Engineer: The target is an ankyrin repeat domain-containing protein from Thiolapillus sp.: MNDLKKLFEQAVEGNLPPDFDQWGLKDDWGSSVAHVAAKHGHLPPEFDQWGIMNDEGWTVAHSAAFHGHLPPDFDRWDLKDIAEWSVRDIYDLWKKNADKMKGE

The starting binder is a nanobody, numbered sequentially rather than by an antibody scheme: QVQLVESGGGLVQVGGSLRLSCVVSGSIFSSYDAGWYRQAPGKRREMVADITDQGVELYAGSVKGRFTISRDNAKKTSYLQMNNVKPEDTGVYYCRLYDFAIYWGQGTQVTVSS

Folding the sequences together gives this model.
């Protein structure tokens, strides 16, 4: 039985159980369920555990920002990663790329 | 079965340039983040550069302005262009793919000589 793999697959697909609460659960590479869900835009609207760190030193908010999935009411802009990048710094990288893609 | 094969490593003089390639076998690539990490002797593996499936690029501060990451989804290949190399860039360079699983290459040695 590979329950951890199933949870990560559900995080990718947006199919985690409605009462799921183990957002900090990590695979062998130090990626958490929350980081994967943030990458794919599948965090629930009430999610508030933005500060969970993966083993690479990123918060969940950094993962969401890097992939363009921060919610409209996000307010944790000054969270820092291990390299001192803020969530706003990462969002600005995403925004610059998104603006470039519109010019295509 | 997914395999990542790095190439392009070797000896390069200080101030010189080198291009690393990572070719991915299998059906996955375009939905994954692609990255390059390095490990010098006696140090921990560190991120060098990362690029999302949408082309958002992130660089370690120590390489910003000198290195460029890129990807070619049709060729299932990521690239690291290393310019103006320094002795501290010496190490084993690993390519990485990340989505819900992480895949690593075997590594390619880069040695910067004075």
């Amino acid at each position: 039985m590979n329950d951890l793999k199933k949870l990560f697959e559900q995080a990718v697909e947006g199919n985690l159980p409605p009462d799921f609460d183990q957002w900090g659960l990590k695979d062998d590479w130090g990626s958490s369920v929350a980081h994967v869900a943030a990458k794919h835009g599948h965090l629930p609207p009430e999610f508030d555990q933005w500060g969970i760190m993966n083993d690479e030193g990123w918060t969940v908010a950094h993962s969401a920002a890097f992939h363009g999935h921060l919610p409209p009411d996000f307010d944790r802009w000054d969270l820092k990663d291990i390299a001192e990048w803020s969530v706003r710094d990462i969002y600005d990288l995403w925004k610059k790329n998104a603006d470039k893609m519109k010019g295509e | 079965q997914v395999q990542l094969v790095e190439s392009g490593g070797g000896l390069v003089q200080v101030g010189g340039s080198l291009r690393l390639s990572c070719v991915v076998s299998g059906s996955i690539f375009s939905s994954y983040d692609a990255g390059w990490y390095r490990q010098a002797p006696g140090k921990r593996r560190e991120m060098v550069a990362d690029i999302t499936d949408q082309g958002v690029e992130l660089y370690a501060g120590s390489v910003k302005g000198r290195f460029t990451i890129s990807r070619d989804n049709a060729k299932k290949t990521s690239y690291l262009q290393m310019n103006n190399v320094k002795p501290e860039d010496t190490g084993v360079y690993y390519c990485r793919l990340y989505d819900f699983a992480i895949y690593w290459g075997q590594g390619t040695q880069v040695t910067v000589s004075s």

Where do they meet?

Analyst: The binder's three CDR loops cover target helices and loops bearing aromatic residues, including Trp29, Trp58 and Phe66, and charged ones, including Lys39 and Glu56. Every structure and outcome here comes from computation, not from an assay.

Engineer: Binder Phe100 in CDR3 rests against target Val12. With arginine in its place, is the variant a stronger binder or a weaker one?

Analyst: Neither; predicted binding is about equal, so phenylalanine stays. Arginine keeps that contact and forms salt bridges with target Glu9 and Glu13. Binder Asp99 loses its bridge to target Lys39, which may offset the gain.

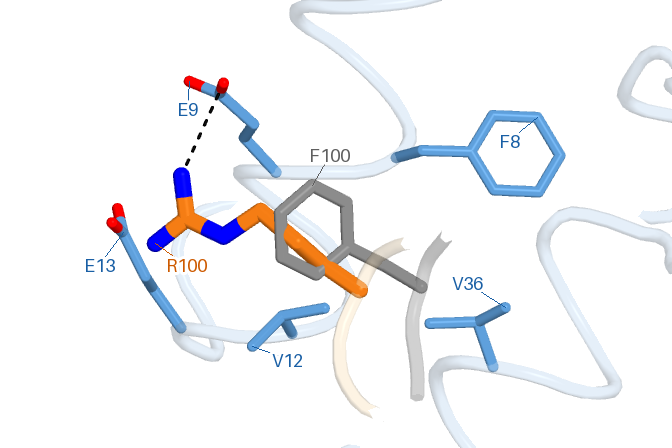
Arginine (orange) in place of Phe100 (gray), with target residues including Glu9, Val12 and Glu13 in blue. Only one of the repeated predictions is pictured each time, with dashes for its possible hydrogen bonds; only those that persist from model to model count as bonds in the text.

Engineer: Binder Tyr32 grazes target Lys39. Could histidine there, plus leucine in place of Phe100, cost some grip?

Analyst: Yes, the predicted grip loosens. No reliable pose emerges, and neither substitution can be singled out.

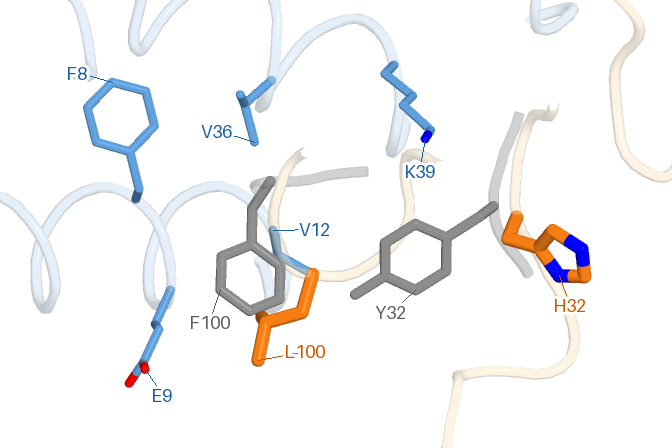
Histidine and leucine in place of Tyr32 and Phe100, with target Val12 and Lys39.

Engineer: Binder Tyr98 in CDR3 hydrogen-bonds to target Ser31 and makes a backbone hydrogen bond with target Lys39. Is lysine in its place neutral for binding?

Analyst: No, it is predicted to be beneficial, and it carries forward. Lysine keeps the backbone bond and trades the serine contact for a salt bridge with target Glu56, suggesting that positive charge suits this acidic spot.

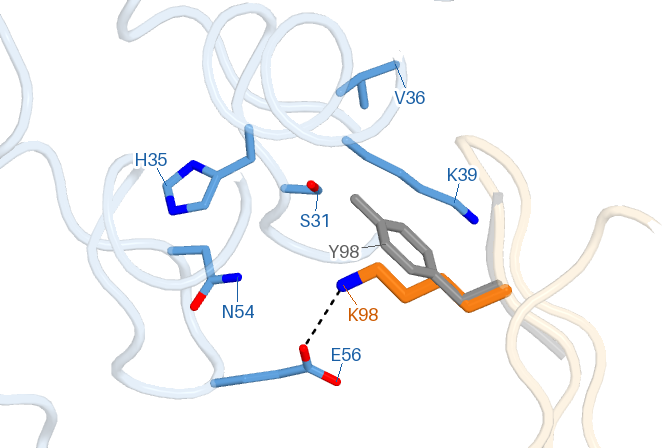
Lysine in place of Tyr98, with target Ser31, Lys39 and Glu56.

Engineer: Binder Leu58 in CDR2 now lies against target Trp58, Phe66 and Leu93. What happens with lysine there?

Analyst: Predicted binding improves, making this the best design so far. Lysine keeps those contacts and adds target Trp85 and Ile90, probably because its long hydrocarbon stem reaches further across the nonpolar patch.

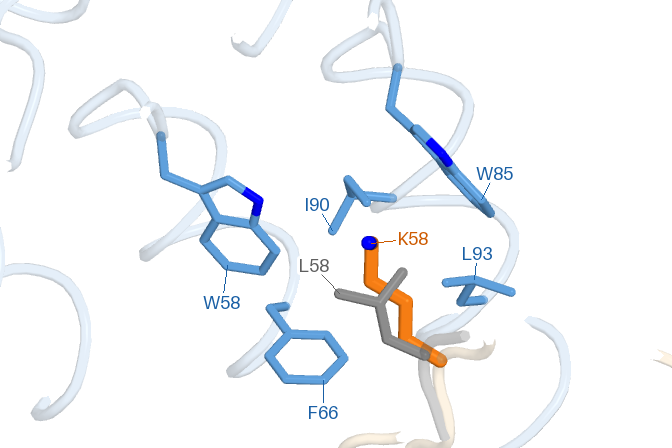
Lysine in place of Leu58, with target Trp58, Phe66, Trp85, Ile90 and Leu93.

Engineer: Binder Arg96 in CDR3 forms a salt bridge with target Glu56. Does glutamine in its place make a stronger binder or a weaker one?

Analyst: A far weaker one, as modelled. Uncharged glutamine hardly reaches the glutamate, and binder Lys98 apparently cannot make up for the lost bridge.

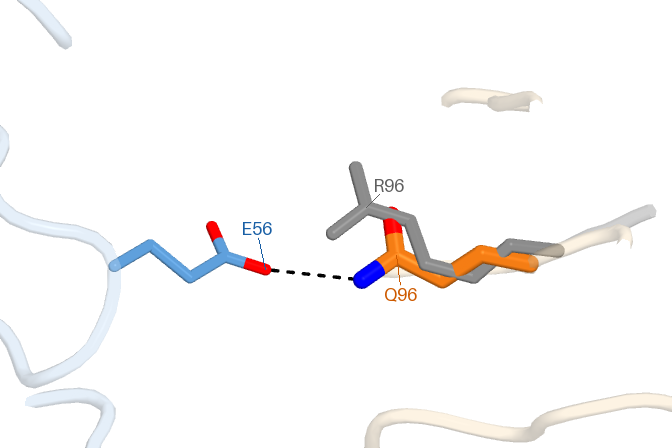
Glutamine in place of Arg96, with target Glu56.

Engineer: Binder Asp33 in CDR1 pairs with target Lys39 and His67, while binder Thr52 in CDR2 sits against target Phe66 and His67. Could glutamine and arginine, respectively, cost some grip?

Analyst: Yes, the computed grip loosens sharply, leaving no dependable pose. Removing an acid and adding a base near the target's lysine may be unfavorable, but their effects cannot be separated.

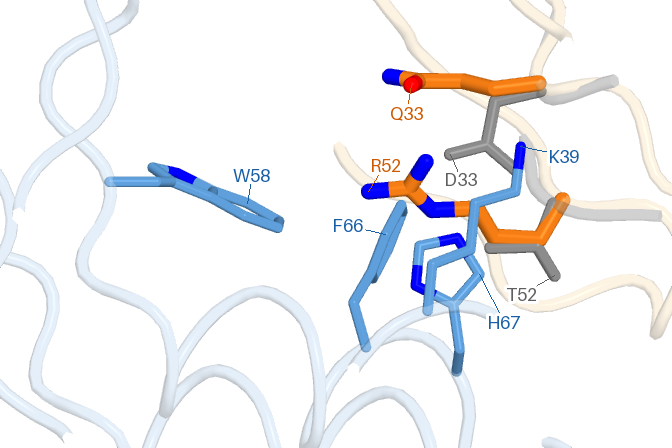
Glutamine and arginine in place of Asp33 and Thr52, overlaid on the earlier pose with target Lys39, Phe66 and His67.

Engineer: Binder Glu57 in CDR2 only brushes target Leu93. Is tryptophan there a neutral substitution?

Analyst: No, it is predicted to be highly detrimental. The pose becomes uncertain, which that slight contact does not explain.

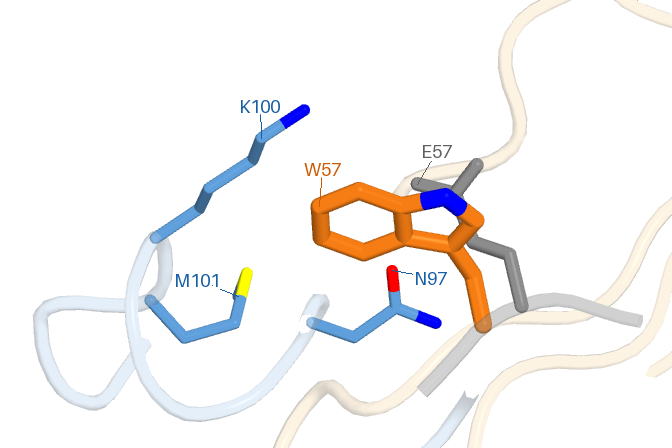
Tryptophan in place of Glu57, with target Asn97, Lys100 and Met101.

Engineer: What happens with proline in place of binder Ala101, which touches target Trp29?

Analyst: Predicted binding deteriorates badly, with no settled pose. Proline restricts the backbone and may distort CDR3.

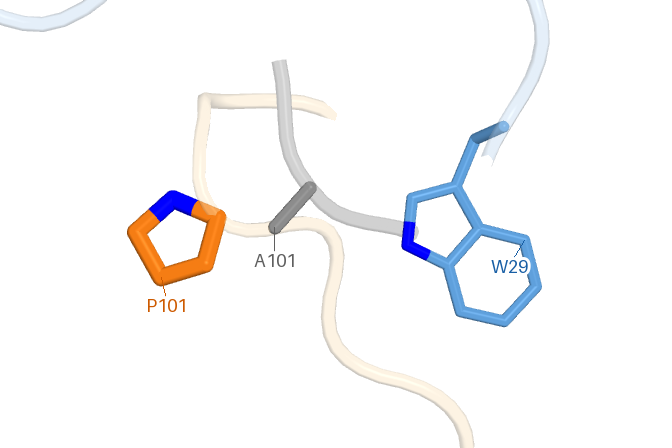
Proline in place of Ala101, with target Trp29.

Engineer: Binder Asp99 in CDR3 has a salt bridge to target Lys39 and a hydrogen bond to target His40. Is a tyrosine variant stronger or weaker?

Analyst: Much weaker in the prediction, and it cannot be placed reliably. A bulky, uncharged ring is presumably a poor replacement for that charge pairing.

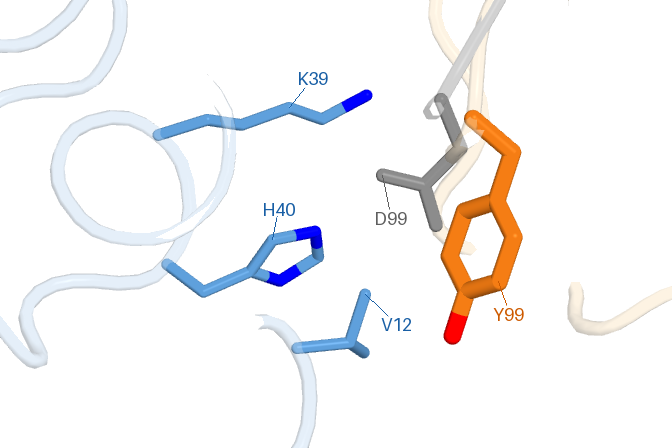
Tyrosine in place of Asp99, with target Lys39 and His40.

Engineer: Binder Ile102 in CDR3 leans on target Trp29. Could tryptophan in its place cost some grip?

Analyst: Yes, the modelled grip loosens greatly. There is no trustworthy pose, but the double ring may be too large here.

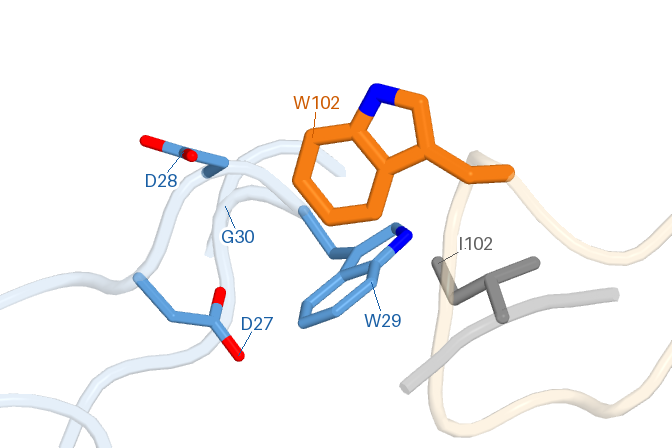
Tryptophan in place of Ile102, overlaid on the earlier pose with target Asp27 through Gly30.

Engineer: Take valine in place of binder Thr52, beside target Phe66 and His67, and lysine in place of binder Gly55, which skims target Asn97. Is that neutral?

Analyst: No, it is predicted to be very harmful, and the pose is unresolved. Losing either threonine's hydroxyl or glycine's flexibility could unsettle CDR2.

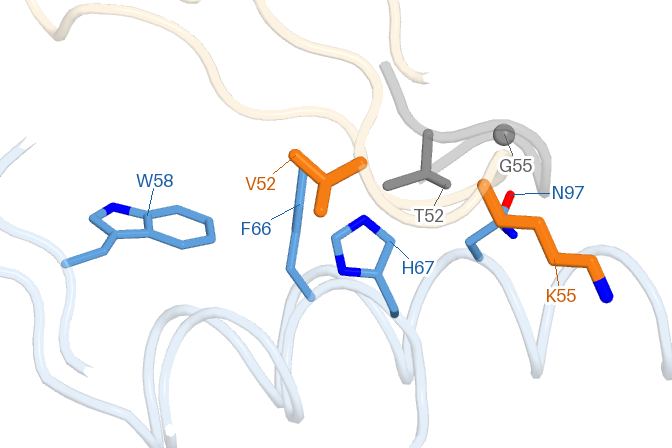
Valine and lysine in place of Thr52 and Gly55, overlaid on the earlier pose with target Phe66, His67 and Asn97.

Engineer: Binder Asp53 in CDR2 has no consistent target contact, and binder Phe100 now touches target Phe8, Val12, Trp29 and Val36. What happens with proline and arginine in their respective places?

Analyst: Predicted binding improves, and both carry forward. Arginine touches target Val12 and forms a salt bridge with target Glu9, while proline makes no lasting contact but might stiffen CDR2. Arginine alone is neutral in the starting design, but the background has changed, so neither earns sole credit.

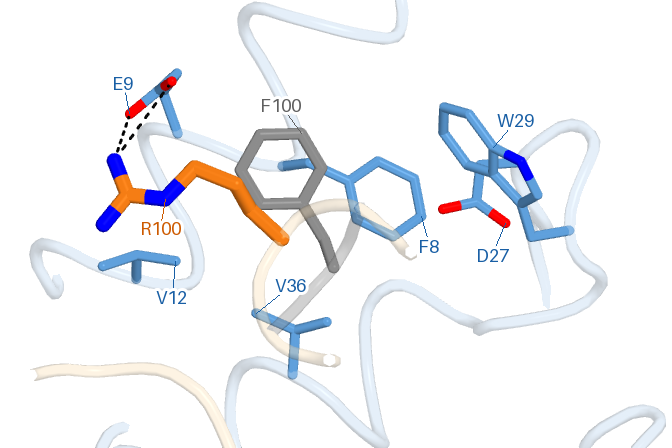
Arginine in place of Phe100, with target Phe8, Glu9, Val12 and Trp29.

Engineer: Binder Asp50 contacts target Phe66, and binder Ile102 contacts target Trp29. With glutamate and phenylalanine, respectively, is binding stronger or weaker?

Analyst: Far weaker, as computed, with no clear pose. Both side chains grow, so either might crowd the interface.

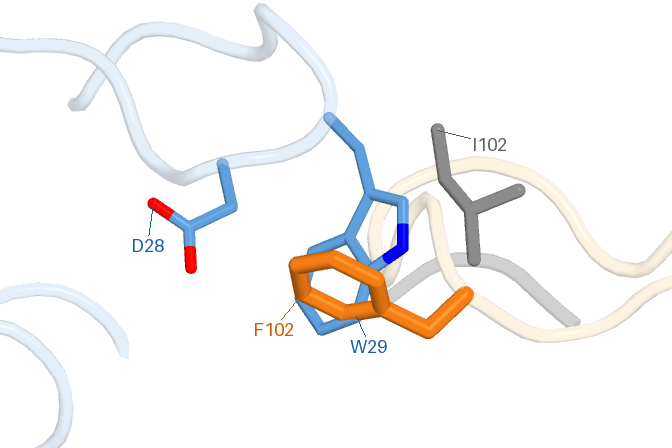
Phenylalanine in place of Ile102, overlaid on the earlier pose with target Asp28 and Trp29.

Engineer: Could serine in place of binder Arg100, which meets target Glu9 and Val12, cost some grip?

Analyst: Yes, the predicted grip loosens. Serine loses the salt bridge and only grazes the patch, probably being too short to pack as arginine or phenylalanine does.

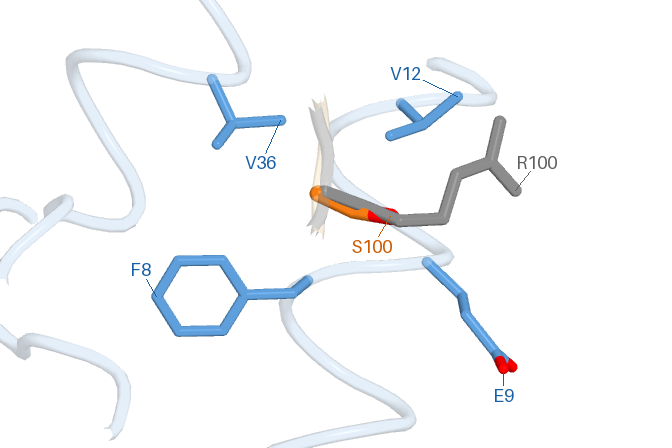
Serine in place of Arg100, with target Phe8, Glu9, Val12 and Val36.

Engineer: Is methionine in place of binder Thr52, against target Phe66 and His67, neutral?

Analyst: No, it is predicted to be severely detrimental, without a credible pose. The space beside those rings may fit only a short side chain.

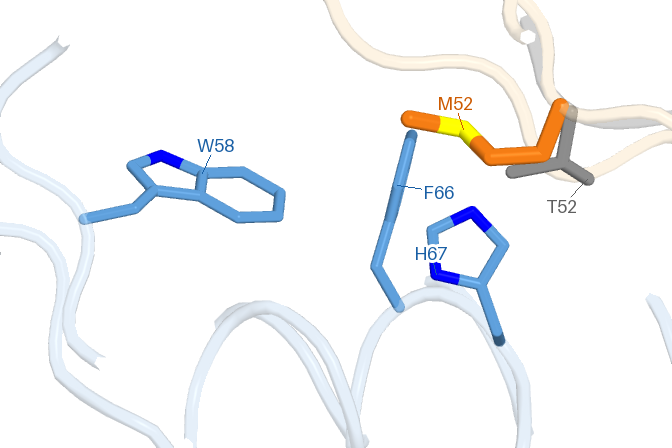
Methionine in place of Thr52, overlaid on the earlier pose with target Trp58, Phe66 and His67.

Engineer: What happens with threonine in place of binder Asp33, the partner of target Lys39 and His67?

Analyst: Modelled binding deteriorates steeply, and the pose is uncertain. Threonine cannot form aspartate's salt bridge, a likely cause.

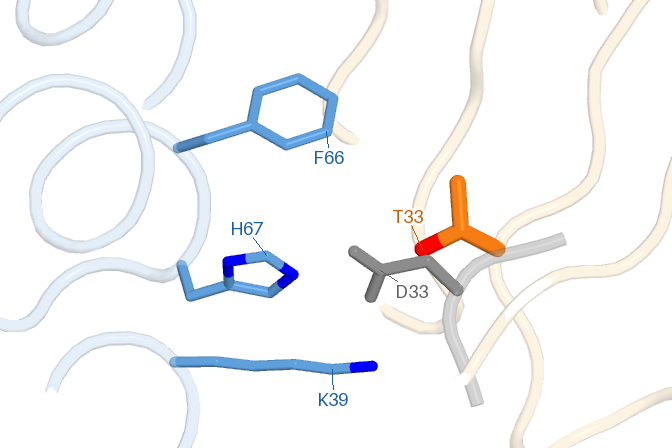
Threonine in place of Asp33, with target Lys39 and His67.

Engineer: With threonine in place of binder Ile102, against target Trp29, is the variant stronger or weaker than the best design so far?

Analyst: Stronger, by prediction, and it is kept. Threonine touches the same tryptophan, so the contacts do not explain the gain. A smaller, more polar side chain may fit more comfortably.

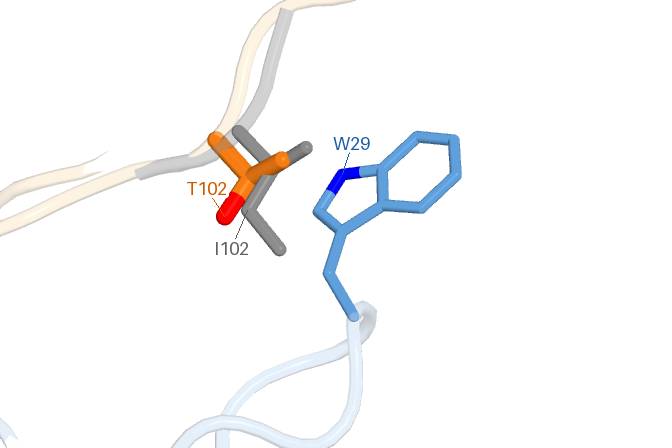
Threonine in place of Ile102, with target Trp29.

Engineer: Which design is best overall?

Analyst: The one carrying Pro53, Lys58, Lys98, Arg100 and Thr102, predicted to bind far better than the start and in a well-defined pose: QVQLVESGGGLVQVGGSLRLSCVVSGSIFSSYDAGWYRQAPGKRREMVADITPQGVEKYAGSVKGRFTISRDNAKKTSYLQMNNVKPEDTGVYYCRLKDRATYWGQGTQVTVSS

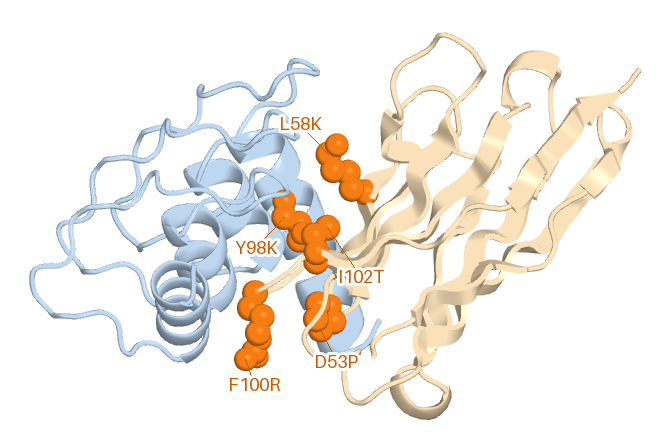
The final complex, with the target pale blue, the binder pale orange and substituted side chains as orange spheres.

Engineer: What does this target want from a binder?

Analyst: The predictions favor matched charges: binder Asp33 and Asp99 around target Lys39, and binder Arg96 and Lys98 against target Glu56. Binder Arg100 pairs with target Glu9, though phenylalanine also serves at that position.

For packing, they favor a long side chain at binder position 58 across the nonpolar patch, and compact threonines at 52, against target Phe66 and His67, and at 102, against target Trp29. They disfavor removing the charges at binder positions 33, 96 and 99, adding bulk at 52 or 102, and placing tryptophan at 57, serine at 100 or proline at 101.